# Substitutions at a nanobody interface with rice thioredoxin Y

A tryptophan just ahead of the Cys-Gly-Pro-Cys motif is the landmark of this site on the thioredoxin domain of chloroplastic thioredoxin Y from Oryza sativa subsp. japonica. The binder is a 124-residue nanobody (VHH). All structures and outcomes here are computed predictions, untested by experiment.

Target sequence: VQAKKQTFSSFDELLEKSEKPVLVDFYATWCGPCQYMVPILQEVSEKLGDKIQVVKIDTEKYTSIANRYQIEALPTFIIFKNGKPCHRFEGALPANQLIQQIESALE

Starting nanobody: QVQLVESGGGLVQPGGSLRLSCAASGFTFSDYDMNWVRQPPGKGLEWVSAISRNGKNTYYADSVEGRFTIIRDNDKKMVYLQMTSLKTEDTAVYYCARVKYDDDTGIITMKRPEGQGTQVTVSS

In silico complex, binder last:
């Protein structure tokens, strides 16, 4: 599931309506490490897709959302539960480590 | 204080060449991968090239591969972008950027370039 090029209300609405935790990948197209994460997120989606929803936010297009969560280093991941951020980590990392972060946040 | 200072830009005709320089200070240069990123007029930033910490691996965007060469000199704390066969589409402000590598975790991050950049204008 890709983030839409929309306002805060669209993002907030997605977080409110999601019945699963949401992993948000904050990225930019100029960010080399962010490209490393593309196949990793595909693997994670395949393994954990029934437990989480994965959303990507382009920080260059959605600057107000990026500023709201004080996104500076990319990639940055935030896991939301019940519309609230509950876990935050920065950096490109292998699939097994990303899965560990997600599973820790789900417990 | 971390600083990356870009220079070497200018006005060239299509088919011309330029060599951009990036002088680094305020951090252990050899611990970081280095990238070039550019911003064409009226457009967003786009990635151009990367070089690994030890200089052994280089990477290029499709649009510049075969025409641009990224080079680093860890002794002088410099990154260069040798540009040849320049096209009008290469017109942009060029920035260098460092990629943080955490040796303990393997985590890799990059921040938006913040320097002044150096203007490259390719015009007939």
């Amino acid at each position: 599931v890709q983030a839409k090029k929309q306002t805060f209300s669209s993002f907030d609405e997605l977080l409110e309506k999601s019945e699963k935790p949401v992993l948000v990948d904050f990225y930019a197209t100029w960010c080399g490490p962010c490209q490393y994460m593309v196949p990793i997120l595909q693997e994670v989606s395949e393994k954990l897709g029934d437990k989480i929803q994965v959303v990507k936010i382009d920080t260059e297009k959605y600057t107000s959302i990026a500023n709201r969560y004080q996104i500076e280093a990319l990639p940055t991941f935030i896991i939301f539960k019940n519309g609230k951020p509950c876990h935050r980590f920065e950096g490109a990392l292998p699939a097994n480590q990303l899965i560990q972060q997600i599973e820790s946040a789900l417990e | 204080q971390v600083q990356l200072v870009e220079s070497g830009g200018g006005l060239v005709q299509p088919g011309g060449s330029l060599r951009l320089s990036c002088a680094a200070s305020g951090f252990t240069f050899s611990d970081y991968d280095m990238n070039w990123v550019r911003q064409p007029p009226g457009k967003g930033l786009e990635w151009v090239s990367a070089i690994s910490r030890n200089g052994k691996n280089t990477y290029y965007a499709d649009s510049v591969e075969g025409r641009f060469t990224i080079i680093r000199d860890n002794d002088k704390k410099m990154v260069y972008l040798q540009m040849t066969s320049l096209k009008t589409e290469d017109t942009a402000v060029y920035y260098c950027a460092r990629v943080k590598y955490d040796d303990d975790t393997g985590i890799i991050t990059m921040k938006r370039p913040e320097g002044q950049g150096t203007q490259v204008t390719v015009s007939s």

Numbering is sequential along each chain and follows no antibody scheme. Initially, binder Val37, Leu45, Trp47, Met110 and Arg112 surround target Trp30, while binder Ile108 and Met110 form backbone hydrogen bonds with target Ala92 and Leu74, respectively. Each round modifies the reference, meaning the best design so far, and substitutions carry forward only when a variant replaces it.

## Round 1: Ile107→Val and Arg112→Ser

The variant with Ile107→Val and Arg112→Ser is predicted to associate far less readily than the reference. Binder Ile107 originally rests on target Gly91, and Arg112 lies against target Trp30 while forming a salt bridge with Glu60. Serine cannot supply that charge, a plausible cost, but the variant has no reliable pose and the two effects cannot be separated.

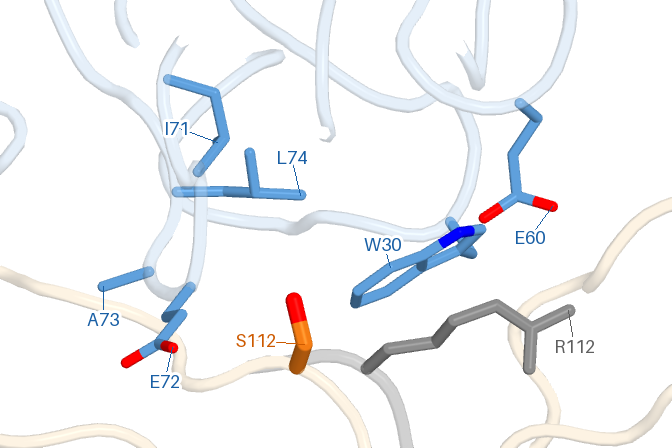
Arg112→Ser near target Trp30 and Glu60, with the old side chain gray, the new one orange and target residues blue. Each close-up shows one of several predicted models, with close polar atoms joined by dashes; some don't hold up in repeat predictions, and the text doesn't count them.

## Round 2: Ile108→Leu and Lys111→Ala

With Ile108→Leu and Lys111→Ala, the modelled grip on the target loosens. In the reference, binder Ile108 meets target Pro33 and binder Lys111 meets target Ala73. Altered branching or a shorter side chain could weaken this packing, although the variant cannot be placed with confidence.

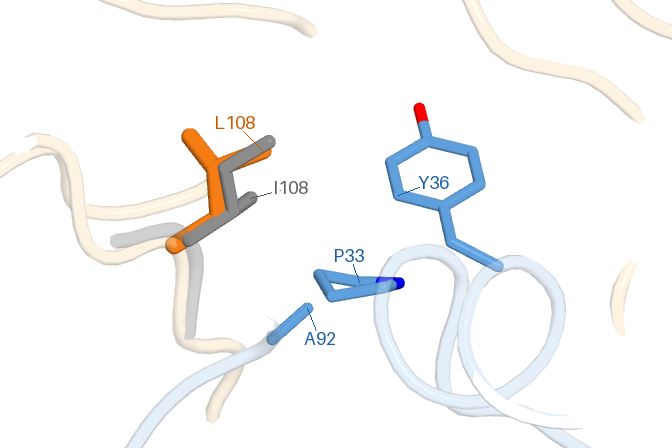
Ile108→Leu beside target Pro33, Tyr36 and Ala92.

## Round 3: Thr109→Val

Thr109→Val appears to impair predicted binding. Binder Thr109 sits against target Ala73 and Glu90. Valine has nearly the same shape but replaces the hydroxyl with a methyl, suggesting that polarity matters here. No dependable pose is available to confirm this.

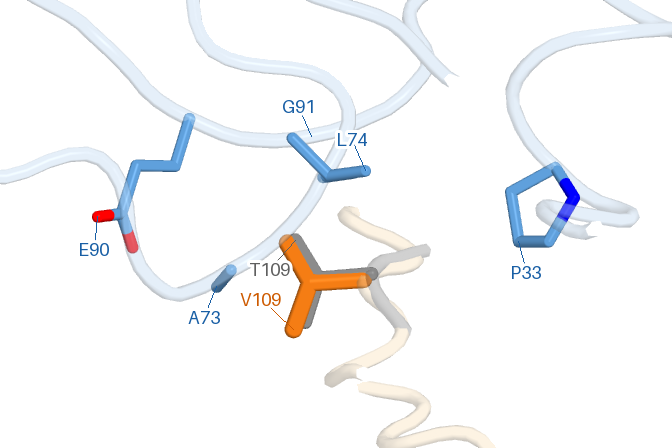
Thr109→Val among target Ala73, Leu74 and Glu90.

## Round 4: Asn57→Asp and Ile107→Val

The variant with Asn57→Asp and Ile107→Val is expected to associate more readily, and becomes the reference. Binder position 57 has no persistent target contact before or after, and Val107 rests on target Gly91 as isoleucine does. Binder Arg112 loses its packing against target Glu60 but keeps the salt bridge. These contacts do not explain the gain.

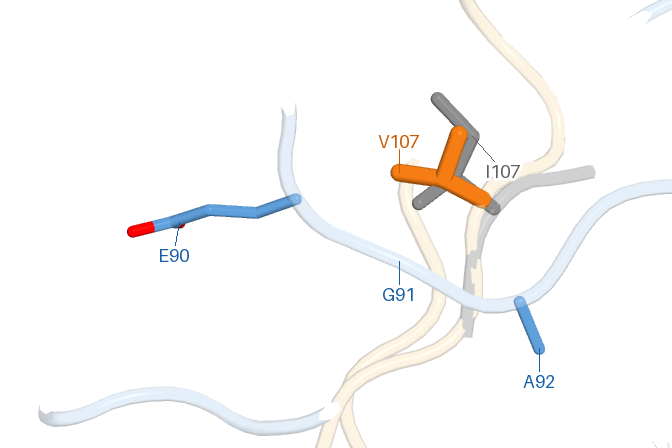
Ile107→Val beside target Glu90, Gly91 and Ala92.

## Round 5: Lys111→Trp and Arg112→Val

With Lys111→Trp and Arg112→Val, the computed grip loosens greatly. Tryptophan adds bulk where binder Lys111 meets target Ala73, and valine cannot reproduce the salt bridge from binder Arg112 to target Glu60. Either could be responsible, and the new binding geometry is uncertain.

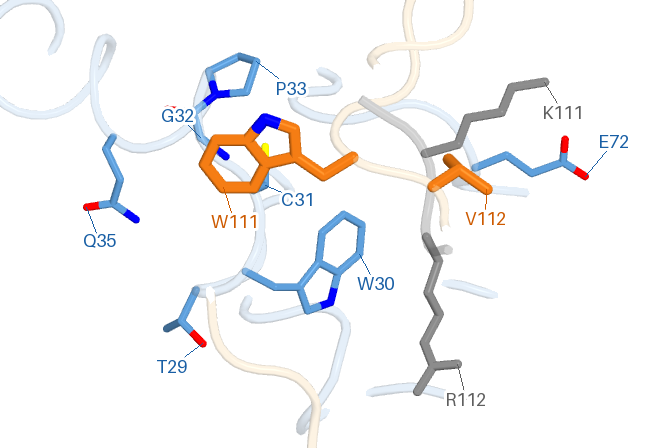
Lys111→Trp and Arg112→Val laid onto the earlier design's pose, with target Trp30, Pro33 and Glu72.

## Round 6: Thr105→Asn

Thr105→Asn is predicted to impair binding. Binder Thr105 only grazes target Gln97, and the asparagine variant yields no trustworthy pose. So marginal a contact does not account for the loss.

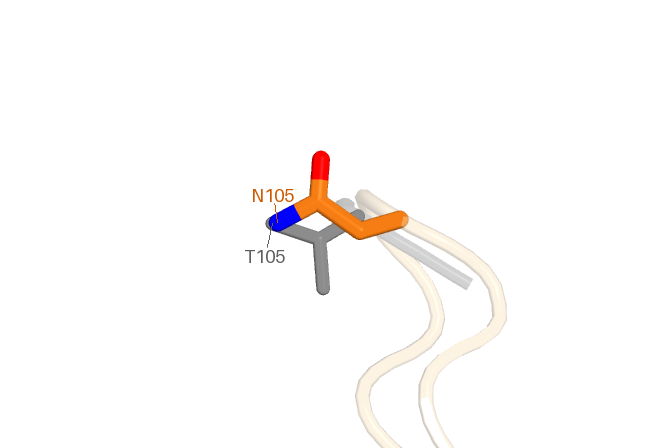
Thr105→Asn, with no target residue close enough to be drawn.

## Round 7: Gly106→Asp and Val107→Ile

The variant with Gly106→Asp and Val107→Ile is modelled as associating less readily. Binder position 106 brushes target Ala92 in both designs, while packing between binder Val107 and target Gly91 gives way to faint contacts with Glu90, Gly91 and Ala92. The larger isoleucine, the added charge or the loss of glycine's flexibility may unsettle the loop.

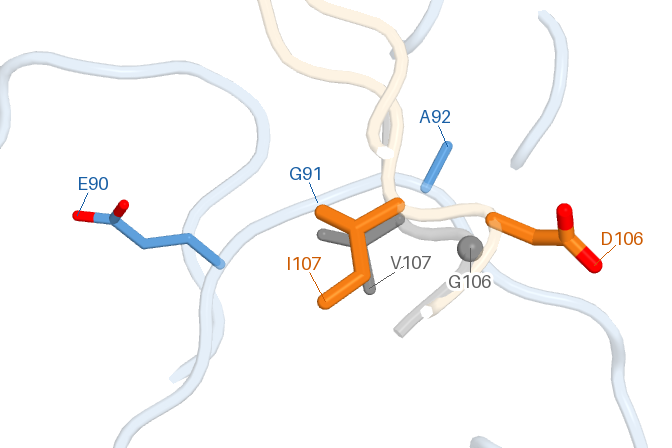
Val107→Ile and Gly106→Asp near target Glu90, Gly91 and Ala92.

## Round 8: Ile108→Val

With Ile108→Val, the predicted grip neither tightens nor loosens appreciably, and the reference stands. Valine preserves both the packing against target Pro33 and the backbone bond to Ala92, and binder Val107 gains contact with target Leu93. Isoleucine's extra carbon seems dispensable.

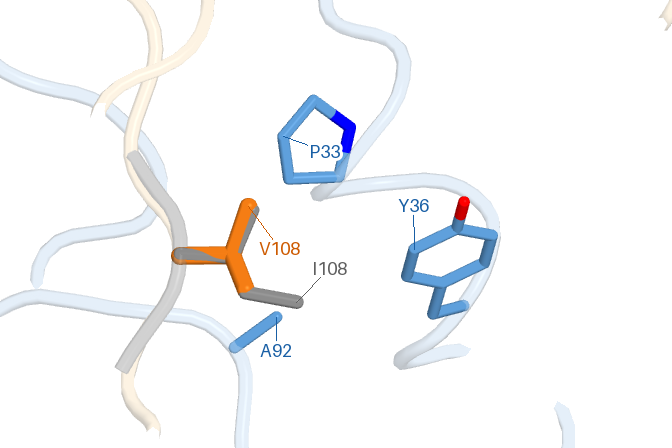
Ile108→Val beside target Pro33, Tyr36 and Ala92.

## Round 9: Val107→Asn

Val107→Asn appears to improve computed binding greatly, and the variant becomes the reference. Asparagine keeps valine's contact with target Gly91, adds packing against Leu93 and forms a hydrogen bond to the backbone of Glu90. Its amide probably suits this stretch by engaging exposed main chain in a way that a hydrocarbon side chain cannot.

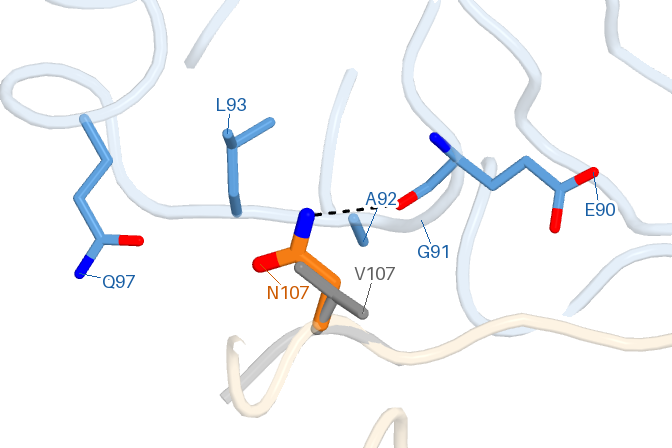
Val107→Asn among target Glu90, Gly91, Ala92 and Leu93.

## Round 10: Thr105→Leu

The Thr105→Leu variant is predicted to associate far less readily. Binder Thr105 now has no steady partner on the target, and leucine merely skims target Gln97, so the contacts leave the loss unexplained. Because asparagine also fares worse, threonine may help shape the binder's loop.

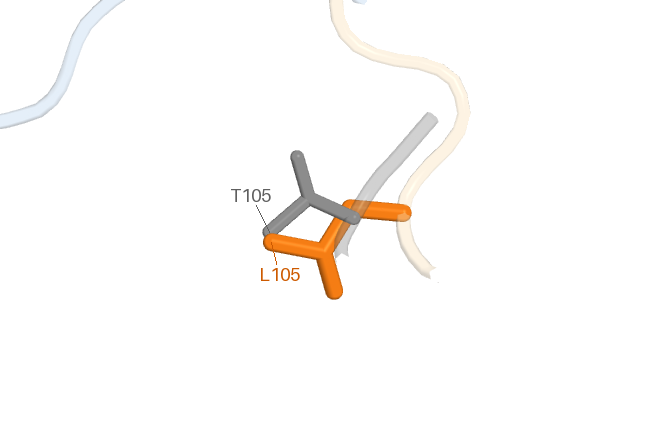
Thr105→Leu, with no target residue within drawing distance.

## Round 11: Ile108→Gly and Lys111→Ser

With Ile108→Gly and Lys111→Ser, the modelled grip is about the same, and the reference stays. Glycine gives up packing against target Pro33, Tyr36 and Ala92 but retains the backbone bond to Ala92, against which binder Asn107 now settles. Serine trades lysine's packing against target Ala73 for glancing contacts with Trp30, Glu72 and Ala73. Binder position 108 may contribute mainly through its backbone, though opposing effects could also cancel.

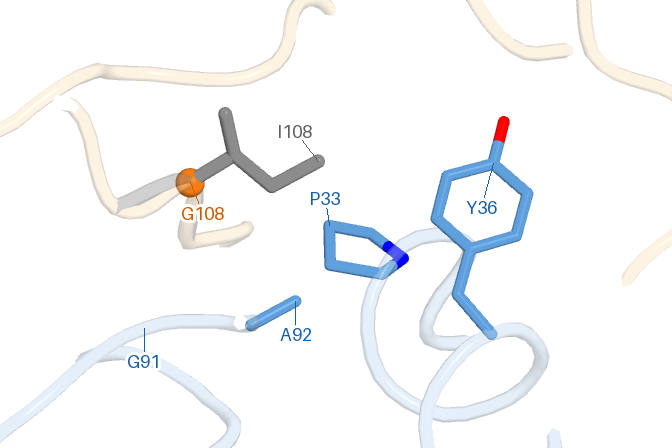
Ile108→Gly near target Pro33, Tyr36, Gly91 and Ala92.

## Round 12: Asn35→His and Ile108→Gly

Asn35→His with Ile108→Gly is predicted to improve binding, and both enter the reference. Binder Asn35 scarcely reaches target Gly32, whereas histidine lies against it. Binder Gly108 again sheds isoleucine's packing and keeps the bond to target Ala92. The histidine ring may cover backbone left accessible by the target's glycine, but no variant isolates its contribution.

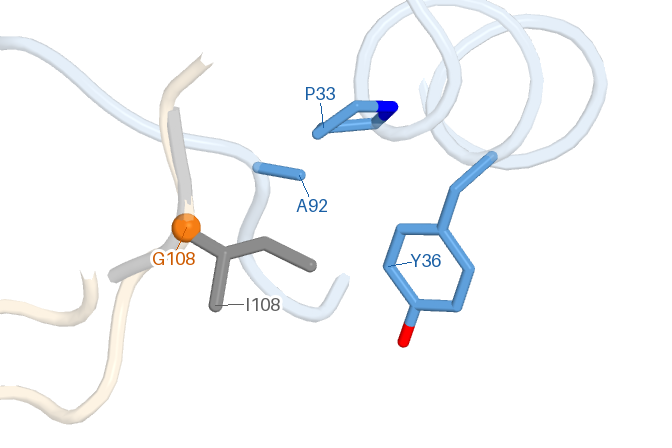
Ile108→Gly beside target Pro33, Tyr36 and Ala92.

## Round 13: Met110→Tyr

The Met110→Tyr variant is expected to associate far less readily. Binder Met110 nestles against target Trp30, Cys31 and Pro33 while its backbone bonds to Leu74. The variant has no convincing pose, perhaps because a rigid aromatic ring cannot fit where the flexible thioether does.

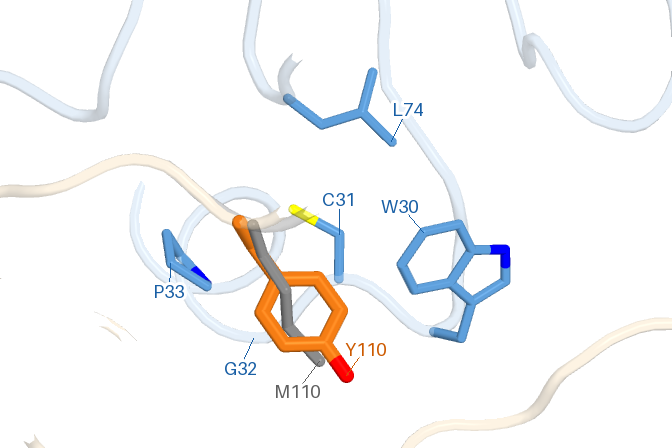
Met110→Tyr among target Trp30, Cys31, Pro33 and Leu74.

## Round 14: Gly108→Asn and Met110→Thr

With Gly108→Asn and Met110→Thr, the computed grip loosens sharply. Both backbone bonds survive, and binder Asn108 picks up contact with target Pro33. Binder Thr110 still meets target Trp30 and Cys31 but loses Pro33. The short, polar threonine may underfill methionine's space, although asparagine could share the blame.

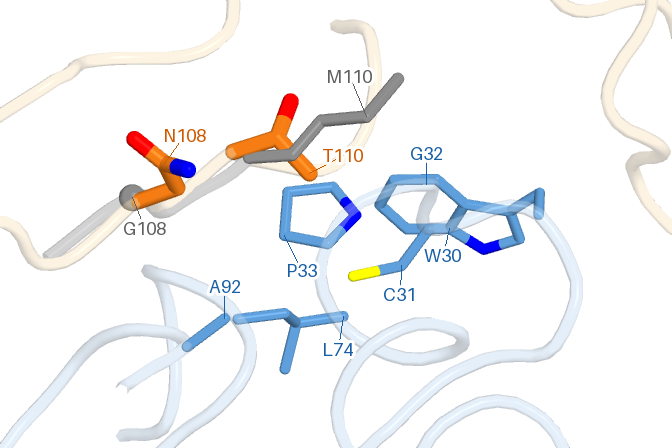
Met110→Thr and Gly108→Asn near target Trp30, Pro33, Leu74 and Ala92.

## Round 15: His35→Tyr and Gly108→Thr

His35→Tyr with Gly108→Thr appears to impair modelled binding. Tyrosine rests on target Gly32 as histidine does, and threonine adds contact with target Pro33 while keeping the bond to Ala92. The contacts offer no clear cause, and added packing evidently does not ensure a better prediction.

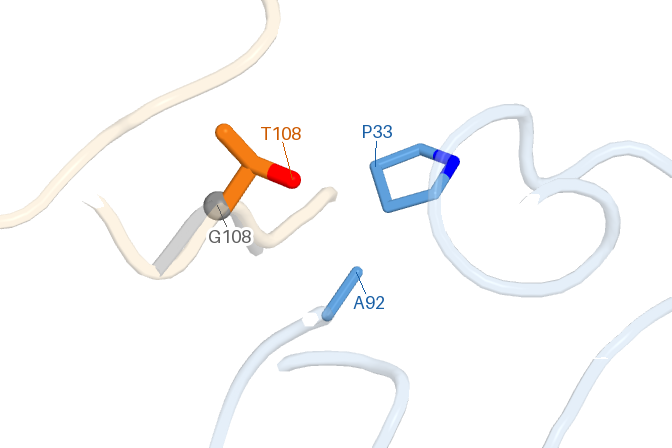
Gly108→Thr beside target Pro33 and Ala92.

## Round 16: His35→Phe and Val99→Trp

The variant with His35→Phe and Val99→Trp is predicted to associate far less readily. Binder His35 and Val99 lie against neighbouring target residues, Gly32 and Pro33. Enlarging both may crowd this surface, though no reliable pose emerges to show it.

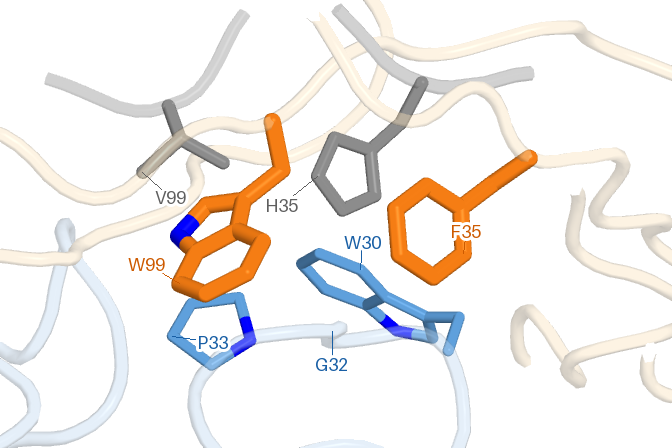
Val99→Trp and His35→Phe near target Trp30, Gly32 and Pro33.

## Round 17: Thr109→Gln and Arg112→Gly

With Thr109→Gln and Arg112→Gly, the expected grip loosens greatly. Binder Thr109 fits against target Ala73, Leu74 and Glu90, where glutamine may be too long. Glycine removes the side chain that engages target Trp30 and Glu60. The variant's placement is uncertain, and either change could contribute.

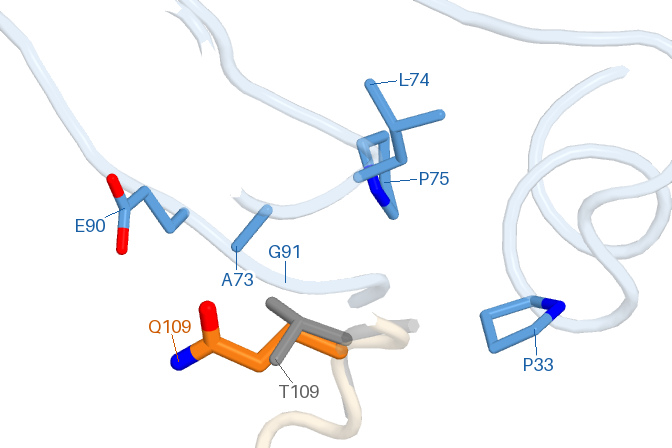
Thr109→Gln among target Ala73, Leu74, Pro75 and Glu90.

## Round 18: Asn107→Leu and Arg112→Phe

Asn107→Leu with Arg112→Phe is predicted to impair binding severely. Leucine meets target Tyr36, Ala92, Leu93 and Pro94. Phenylalanine meets target Trp30, Thr59, Ile71, Glu72 and Leu74, with a backbone bond to Glu72. However, the hydrogen bond to target Glu90 and the salt bridge to Glu60 both disappear.

The interface also shifts elsewhere. Binder Thr109 leaves target Ala73 and Leu74 for Gly91, binder Pro113 leaves target Trp30, and binder Leu45 and Thr105 reach target Glu60 and Pro94, respectively. The new, largely nonpolar contacts seem a poor exchange for the specific polar ones.

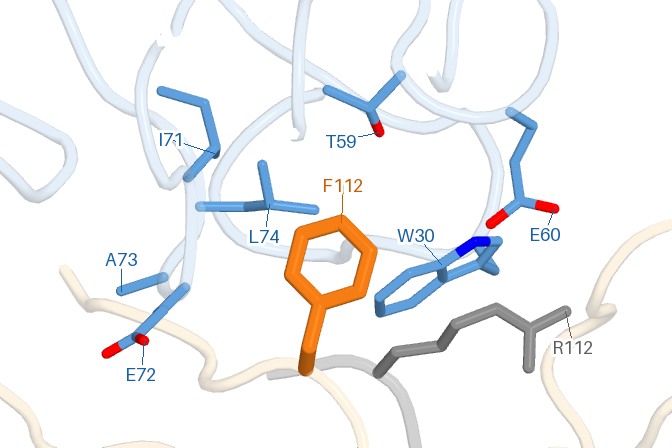
Arg112→Phe near target Trp30, Thr59, Glu60 and Glu72.

## Round 19: Met110→Tyr and Arg112→Asn

The variant with Met110→Tyr and Arg112→Asn is modelled as associating far less readily. Both original side chains lie against target Trp30, and neutral asparagine cannot form a salt bridge with target Glu60. No dependable pose results. Since the tyrosine alone causes a large predicted loss, asparagine's share is unknown.

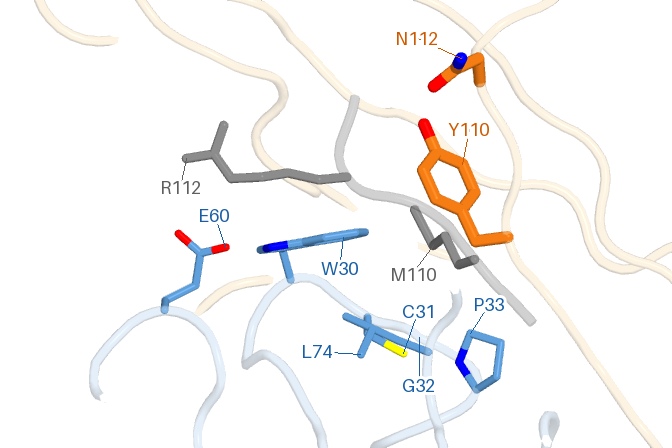
Met110→Tyr and Arg112→Asn among target Trp30, Pro33, Glu60 and Leu74.

## The resulting design: Asn35→His, Asn57→Asp, Ile107→Asn and Ile108→Gly

The best design overall comes from round 12. It is predicted to bind far better than the starting nanobody, and its interface is modelled with confidence.

Final sequence: QVQLVESGGGLVQPGGSLRLSCAASGFTFSDYDMHWVRQPPGKGLEWVSAISRNGKDTYYADSVEGRFTIIRDNDKKMVYLQMTSLKTEDTAVYYCARVKYDDDTGNGTMKRPEGQGTQVTVSS

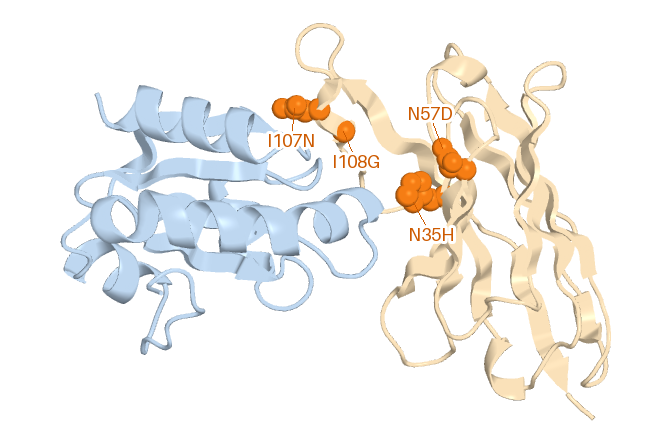
The whole final complex, with the target pale blue, the binder pale orange and side chains that differ from the start as orange spheres.

## What the predictions favor against this target

The predictions favor a binder that surrounds target Trp30, here with Leu45, Trp47, Met110, Arg112 and Pro113, and pairs its loop backbone with target Leu74 and Ala92. The clearest gain comes from a small amide at binder position 107 that bonds to the backbone of target Glu90. Along the same binder loop, compact, polar threonine is preferred at 109 and flexible methionine at 110. Arginine at 112 complements target Glu60, and every variant lacking it fares far worse, although each carries a second substitution.

Binder position 108 appears to need little or no side chain while its backbone bond persists. Histidine at 35 and aspartate at 57 are supported only as parts of paired substitutions, and Thr105 is worth keeping despite its minimal contact. The predictions disfavor tyrosine at binder position 110 and, on the weaker evidence of paired changes, larger aromatics at 35, 99 and 111 or hydrophobic replacements for the polar side chains at 107 and 112.